A minibinder against a DUF4174 domain-containing protein from Lentimicrobium

Let's begin with the starting design, an 86-residue minibinder that lays one of its strands alongside a strand of a DUF4174 domain-containing protein from Lentimicrobium. Nothing here is measured: every structure and every effect on binding is a computational prediction.

The target sequence: MKALVFVFLIIFYSGMNGIAQNRIQGWNTEKITSIQVELTSPDSETEIYIFNTKQDIDTIISFLKNIDFRELNGNSIDAEVQKNNWKCKIVFQGQRDQVYLYKKSGCVGKTSFLIDDNVIENFRIMVEELLSKAQ

The starting binder: DNMTIDVTRLSPTRFRMVVRFDDGREIRFEIGANNIKIREPSEFGFTKNGDDTFTLTGDISEDLQQATADAVEATLAEAQAAAAAQ

Structure prediction before any mutation:
């Protein structure tokens, strides 16, 4: 009985992680016709980027699909760390859920997650690379 | 109801557009066929709509909001035409 319950909990836990990781992977990306990226610096200056080509949209979605969104599990996020770092808001035409990226956390729709510290910096680098390729 | 719009060609297919309002606030656009970069004060809200039109919100008159959105649309169309000619 204990071994059977243990196997059941592992399967259940794996399913829950799969659901969290599949949030963006379940989107109908064919309906997404543009992406608006709003990056706010620690100095509170906001830069907005609008991408409207399939190639750029697919690149951004691929990045987001590879983020390891982990459950908070009661963890708190230091507001001072959030205040003193970059903030990112991502809006899609054709998808209702928005994505937010912060230093140590992110949101997909109304659900918050922990993310790696390097995600927002790597996202910023990718956005700048897309802009440089557009001439 | 006064604003100025300064458009400068950065490359064959990319433009800088600076919108300045009477109160000294400004919005800076870099407009290319493939993407748009915007730098704006946090009280404004610039958004692309689903029909390739744009909306600006903020503490300015509706006429200036519309004039700004129309200017971006026209400049984007010019950037797209230039890109297609290459």

Binder residues Asn34, Ile36, Ile38 and Glu40 form a ladder of backbone hydrogen bonds with target Asn52, Ile50, Ile48 and Thr46, respectively. Binder Arg39 makes salt bridges to target Glu45 and Glu47. From the next strand over, binder Phe46 and Lys48 hydrogen-bond to target Gln36 and rest against target Ile50. Each round makes a change to the binder and compares the result with the parent, the best design so far.

Round 1. We start with p.Phe46Leu. Phe46, on the binder's fifth strand, has a backbone hydrogen bond to target Gln36 and lies against target Ile50. The model's output is impaired binding, so the parent stays. The variant has no reliable placement on the target. Leucine is still hydrophobic, which suggests that the size or flat shape of the ring matters.

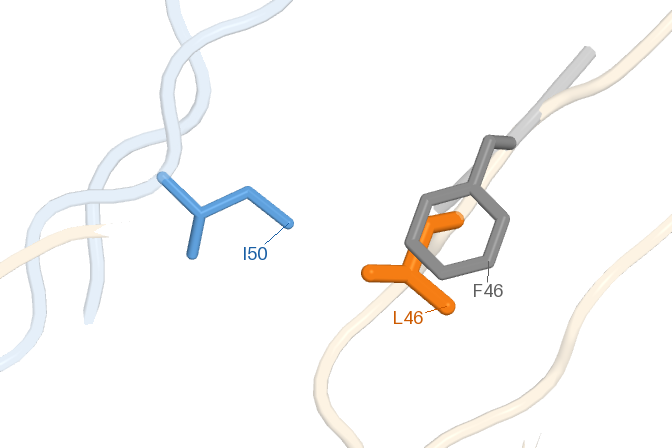
Here is p.Phe46Leu beside target Ile50, with the old side chain gray, the new one orange and target residues blue. Throughout, dashed lines are the polar contacts of just the one model drawn; the text goes by what most predictions agree on, which may be fewer bonds.

Round 2. The change p.Arg14Asp falls on the second strand, where the arginine only grazes target Leu131 and Gln135. Now, when it comes to this change, predicted binding gets worse, and we drop it. The model cannot settle on a bound arrangement. Such faint contacts explain little, though reversing the charge might matter, as might aspartate's poor fit to strands.

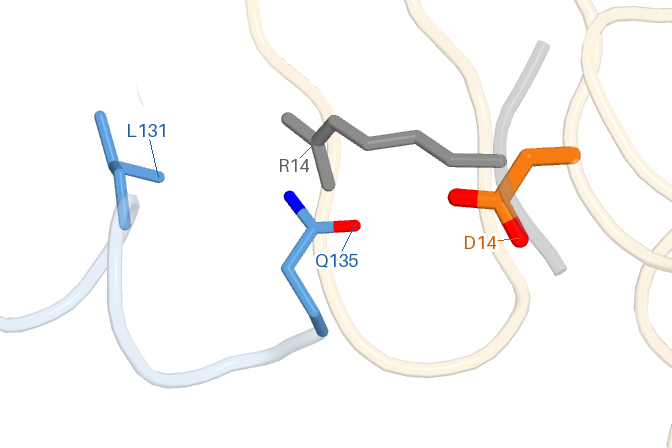
This is p.Arg14Asp with target Leu131 and Gln135.

Round 3. Next is p.Phe54Gln, on the sixth strand, where the ring just brushes target Ile50. The variant probably binds far less strongly, according to the model, and the parent stands. No convincing complex emerges. My inference is that the ring supports the binder's own hydrophobic packing behind the interface, a job a polar amide does poorly.

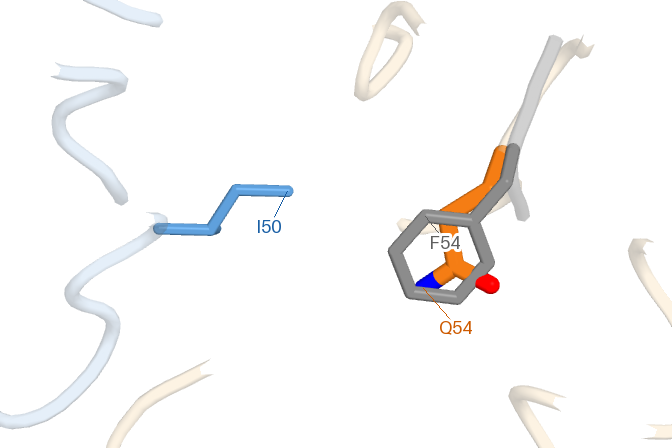
The view shows p.Phe54Gln and target Ile50.

Round 4. With p.Phe46Ile we return to the ring that covers target Ile50 and whose backbone bonds to target Gln36. From what the model says, this likely diminishes binding by a large margin, so it is discarded. Again the docking is uncertain. Isoleucine is hydrophobic and at home in strands, but like leucine it seems a poor substitute for a broad aromatic face.

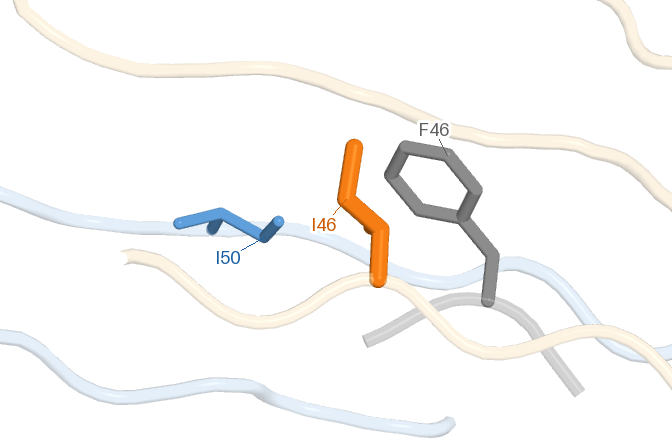
Here p.Phe46Ile appears with target Ile50.

Round 5. Now consider p.Leu76Phe, in the binder's helix, where the leucine makes no lasting contact with the target. Here's my read of the prediction: probably a gain in affinity, and this becomes the parent. Phe76 just reaches target Asn52, and binder Lys37 picks up a contact with target Leu131. The larger side chain may fill space between helix and sheet and steady the binding edge, since its own contact is so light.

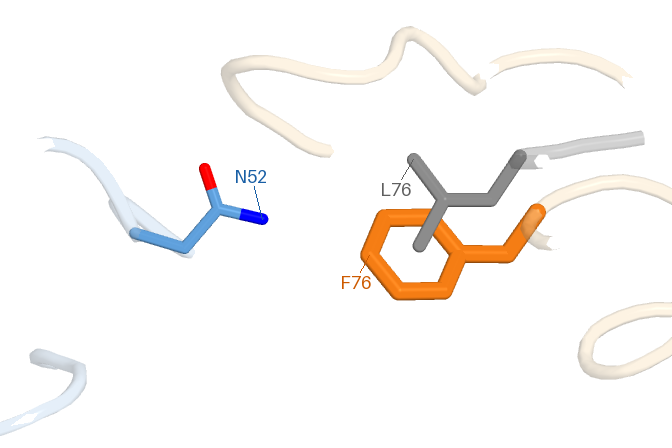
The close-up shows p.Leu76Phe and target Asn52.

Round 6. On the third strand we have p.Glu30Phe, replacing a glutamate that skims target Gln135. Predicted affinity goes down sharply, and the parent is kept. The new ring finds no stable partner on the target. Binder Phe46 gains contact with target Ile50 relative to the parent, while binder Arg39 stops leaning on target Glu45. Those shifts hardly account for the drop; perhaps an exposed position prefers a polar residue.

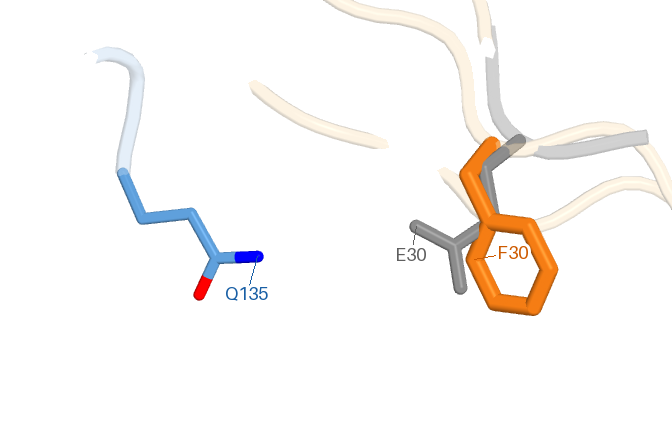
This view has p.Glu30Phe with target Gln135.

Round 7. The change p.Ile38Leu sits in the pairing strand, the fourth. Ile38 bonds backbone to backbone with target Ile48, and its side chain touches both Ile48 and Ile50. The model reports impaired binding, so isoleucine stays. Leu38 keeps the bond and the Ile48 contact but loses Ile50. Binder Arg39 also loses its packing against target Glu45, and binder Gly50 its hydrogen bond to target Gln93. Branching close to the backbone probably helps isoleucine span both target side chains.

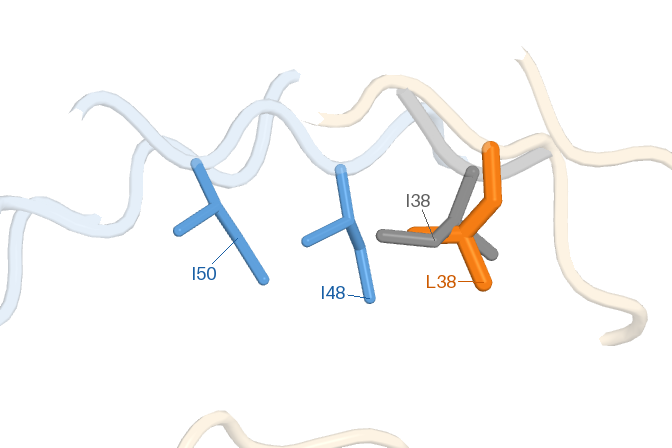
Shown here is p.Ile38Leu with target Ile48 and Ile50.

Round 8. At the end of that strand comes p.Glu40Asp. The glutamate pairs its backbone with target Thr46 and lies against target Ile48. As for binding, the prediction gets better, and we carry Asp40 forward. It keeps the backbone bond but gives up Ile48. Binder Pro41 now contacts target Thr46 and Ile48, and binder Phe46 contacts target Ile50. Meanwhile, binder Lys37, Ile38 and Arg39 lose their packing against target Leu131, Ile50 and Glu45, respectively. With so mixed an exchange, I can only suggest that a long acidic side chain is awkward over this partly hydrophobic patch.

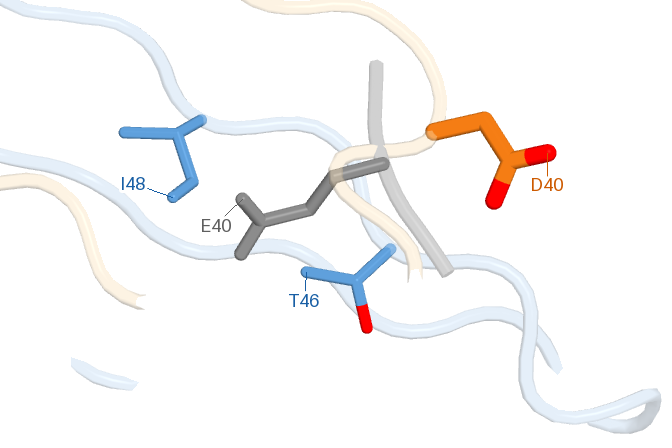
Here is p.Glu40Asp alongside target Thr46 and Ile48.

Round 9. With p.Phe46Gly, we remove the side chain that sits on target Ile50, at the position whose backbone bonds to target Gln36. The variant is predicted to bind much less strongly and is set aside. The model offers no trustworthy pose. Glycine presumably leaves a hole and loosens the strand, consistent with the idea from leucine and isoleucine that this site needs the ring.

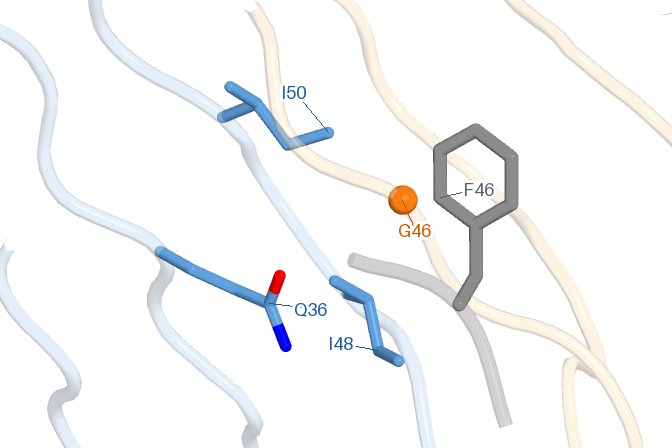
This shows p.Phe46Gly with target Gln36, Ile48 and Ile50.

Round 10. Next we take p.Ile36Leu, in the pairing strand. In this parent, Ile36 meets target Ile50 through both backbone hydrogen bonding and side-chain contact. Going by the model, the change likely diminishes binding greatly, and we keep the parent. The binder docks differently, with Leu36 bonding to and touching target Ile48 instead. That looks like a slip of two residues along the strand, so the shape of this side chain may help set the alignment.

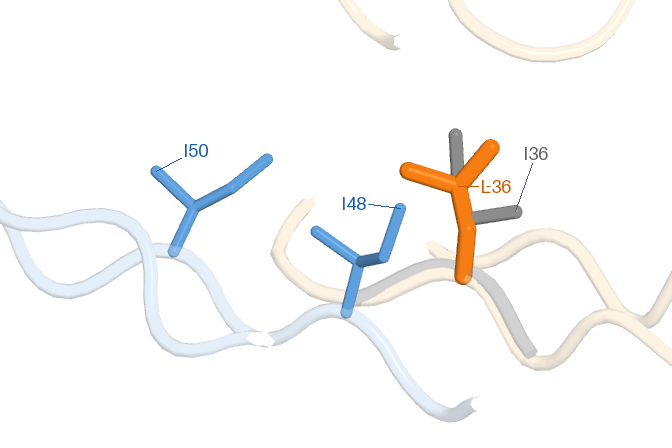
For p.Ile36Leu, the old binder is laid onto the new pose, with target Ile48 and Ile50 drawn.

Round 11. In the loop leading into that strand is p.Asn34Asp. The asparagine pairs its backbone with target Asn52 and rests on target Thr53. My reading of the model is a probable gain in affinity, making this the new parent. Asp34 retains both contacts, and binder Gly50 regains its backbone hydrogen bond to target Gln93. Aspartate has nearly the same shape and might stabilize the turn, but the local contacts don't reveal why the charge helps.

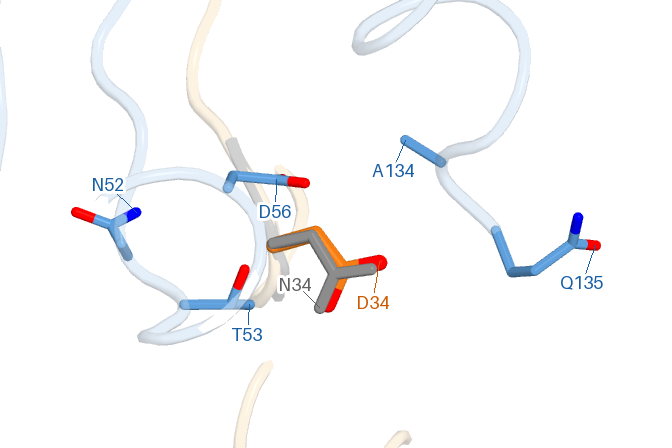
Here p.Asn34Asp is drawn with target Asn52, Thr53, Asp56, Ala134 and Gln135.

Round 12. Now p.Ile36Val trims one carbon from the residue that bonds to and touches target Ile50. Predicted affinity falls a long way, so Ile36 remains. The binder no longer has a well-defined position on the target. Valine keeps isoleucine's branching near the backbone, so that feature alone is evidently insufficient, and the contacts leave the size of the loss unexplained.

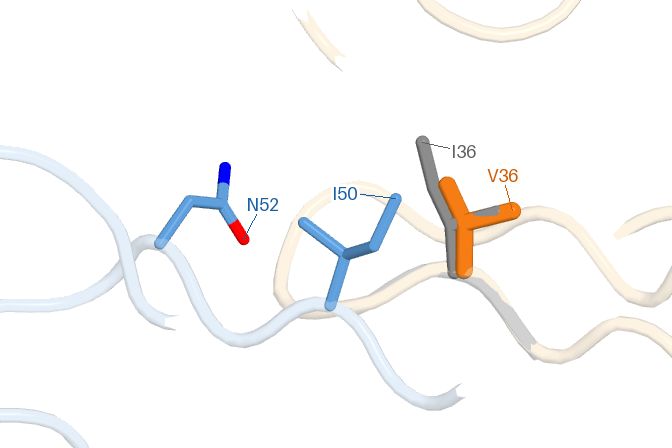
The view shows p.Ile36Val with target Ile50 and Asn52.

Round 13. We turn to p.Asp40Leu. The aspartate has its backbone bond to target Thr46, and its negative charge lies near that of target Glu45. The model's output is improved binding, and Leu40 goes into the parent. Leucine keeps the bond and nestles against target Thr46 and Ile48, while binder Ile38 recovers target Ile50. Binder Pro41 gives up its contacts with Thr46 and Ile48, and binder Phe76 leaves target Asn52. The likely explanation is that leucine removes a repulsion and covers a nonpolar surface that suits neither acid as well.

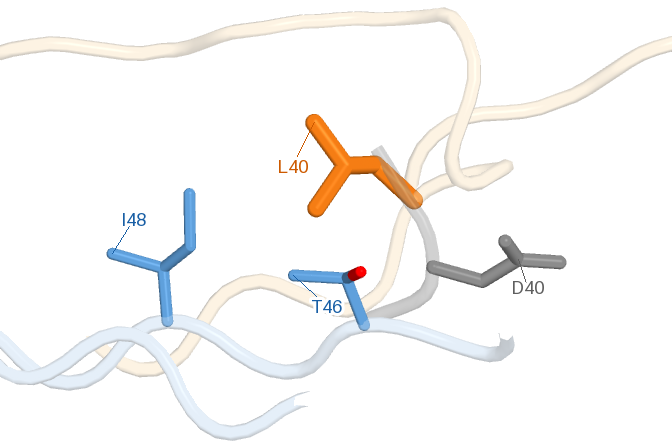
This is p.Asp40Leu with target Thr46 and Ile48.

Round 14. On the fifth strand, p.Thr47Gln replaces a threonine in glancing contact with target Gln36. When it comes to this change, predicted binding stays about where it was, and so does the parent. Gln47 brushes target Gln36 and Gln93. The extra reach seems to yield only marginal contact, as you might expect at the polar rim of an interface.

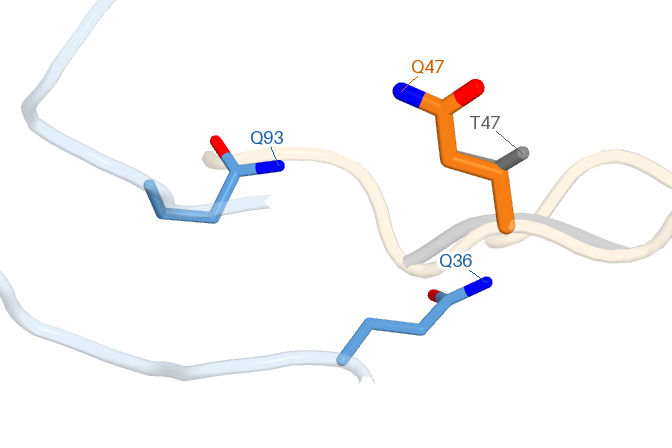
Here we see p.Thr47Gln with target Gln36 and Gln93.

Round 15. Next door is p.Lys48Tyr. The binder's lysine has backbone hydrogen bonds to target Gln36 and Gln93 and lies along target Ile50. The variant probably binds about as strongly, by the model's estimate, and is not adopted. Tyr48 preserves those interactions and adds target Ser34, but binder Ala33 and Gly50 lose their backbone bonds to target Asn52 and Gln93, respectively. Gains and losses may cancel, and either a ring or lysine's hydrocarbon stem can apparently cover Ile50.

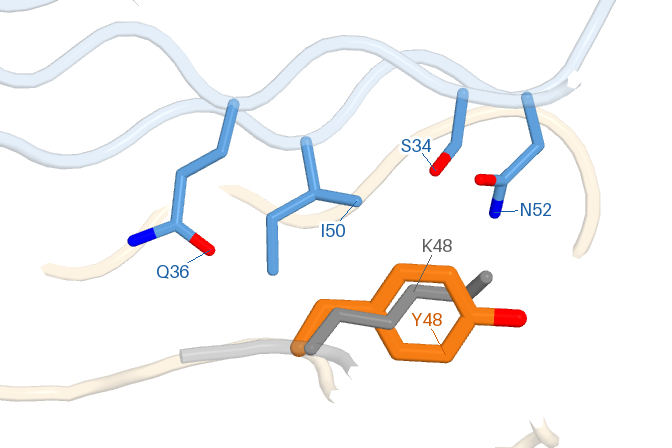
The close-up shows p.Lys48Tyr with target Ser34, Gln36, Ile50 and Asn52.

Round 16. The change p.Ile36Thr puts a small polar residue where isoleucine pairs with and touches target Ile50. From what the model says, it likely has little effect on binding, and the parent stays. Thr36 holds both interactions, and binder Asn35 gains contact with target Leu131. This is puzzling, because the similarly shaped valine fares so poorly. The parent now carries Leu40, which might make it more forgiving, but the contacts support no simple rule of size or hydrophobicity.

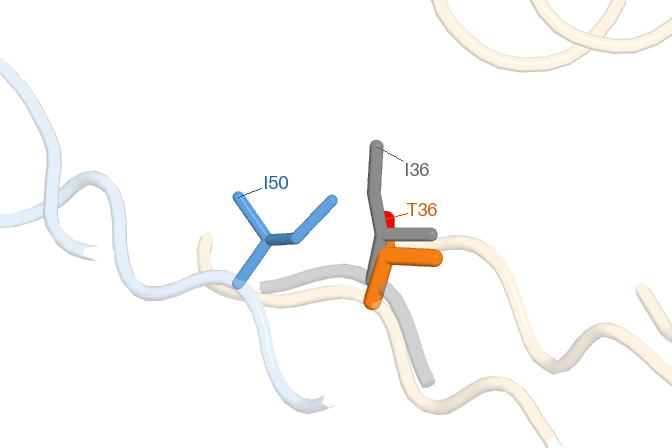
Here is p.Ile36Thr beside target Ile50.

The best design overall is the one from round 13, p.Asn34Asp/p.Glu40Leu/p.Leu76Phe relative to the start. It is predicted to bind far better than the starting design, and the model is confident in its interface.

The final binder: DNMTIDVTRLSPTRFRMVVRFDDGREIRFEIGADNIKIRLPSEFGFTKNGDDTFTLTGDISEDLQQATADAVEATFAEAQAAAAAQ

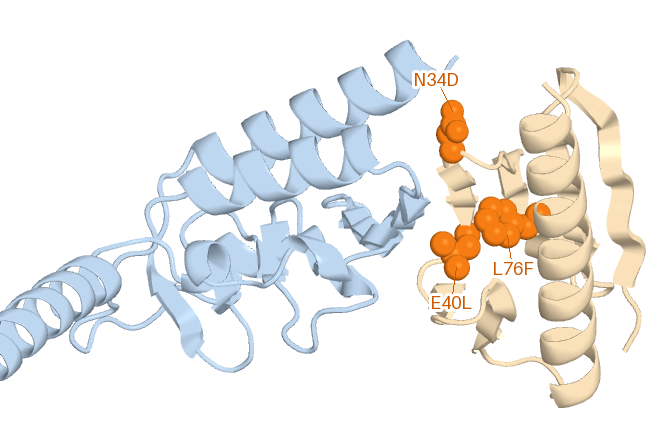
The whole final complex has the target in pale blue, the binder in pale orange and the side chains that differ from the start as orange spheres.

So what does this target want? The predictions favor a strand that pairs with target Thr46, Ile48, Ile50 and Asn52 through binder positions 40, 38, 36 and 34, with hydrophobic side chains covering the two target isoleucines. That means leucine over either acid at 40, isoleucine over leucine at 38, and aspartate over asparagine at 34. At 36, isoleucine is the safe choice, with threonine tolerated in the one parent where it is tried.

Around that strand, the predictions favor phenylalanine at binder position 46, over target Ile50, and in supporting roles at 54 and 76. Binder position 48 supplies backbone bonds to target Gln36 and Gln93 and accepts lysine or tyrosine, while 47 accepts threonine or glutamine. They argue against losing the rings at 46 and 54, putting leucine or valine at 36, or placing an acid near target Glu45. Aspartate at binder position 14 and phenylalanine at 30 are also best avoided, even though the original residues there hardly reach the target.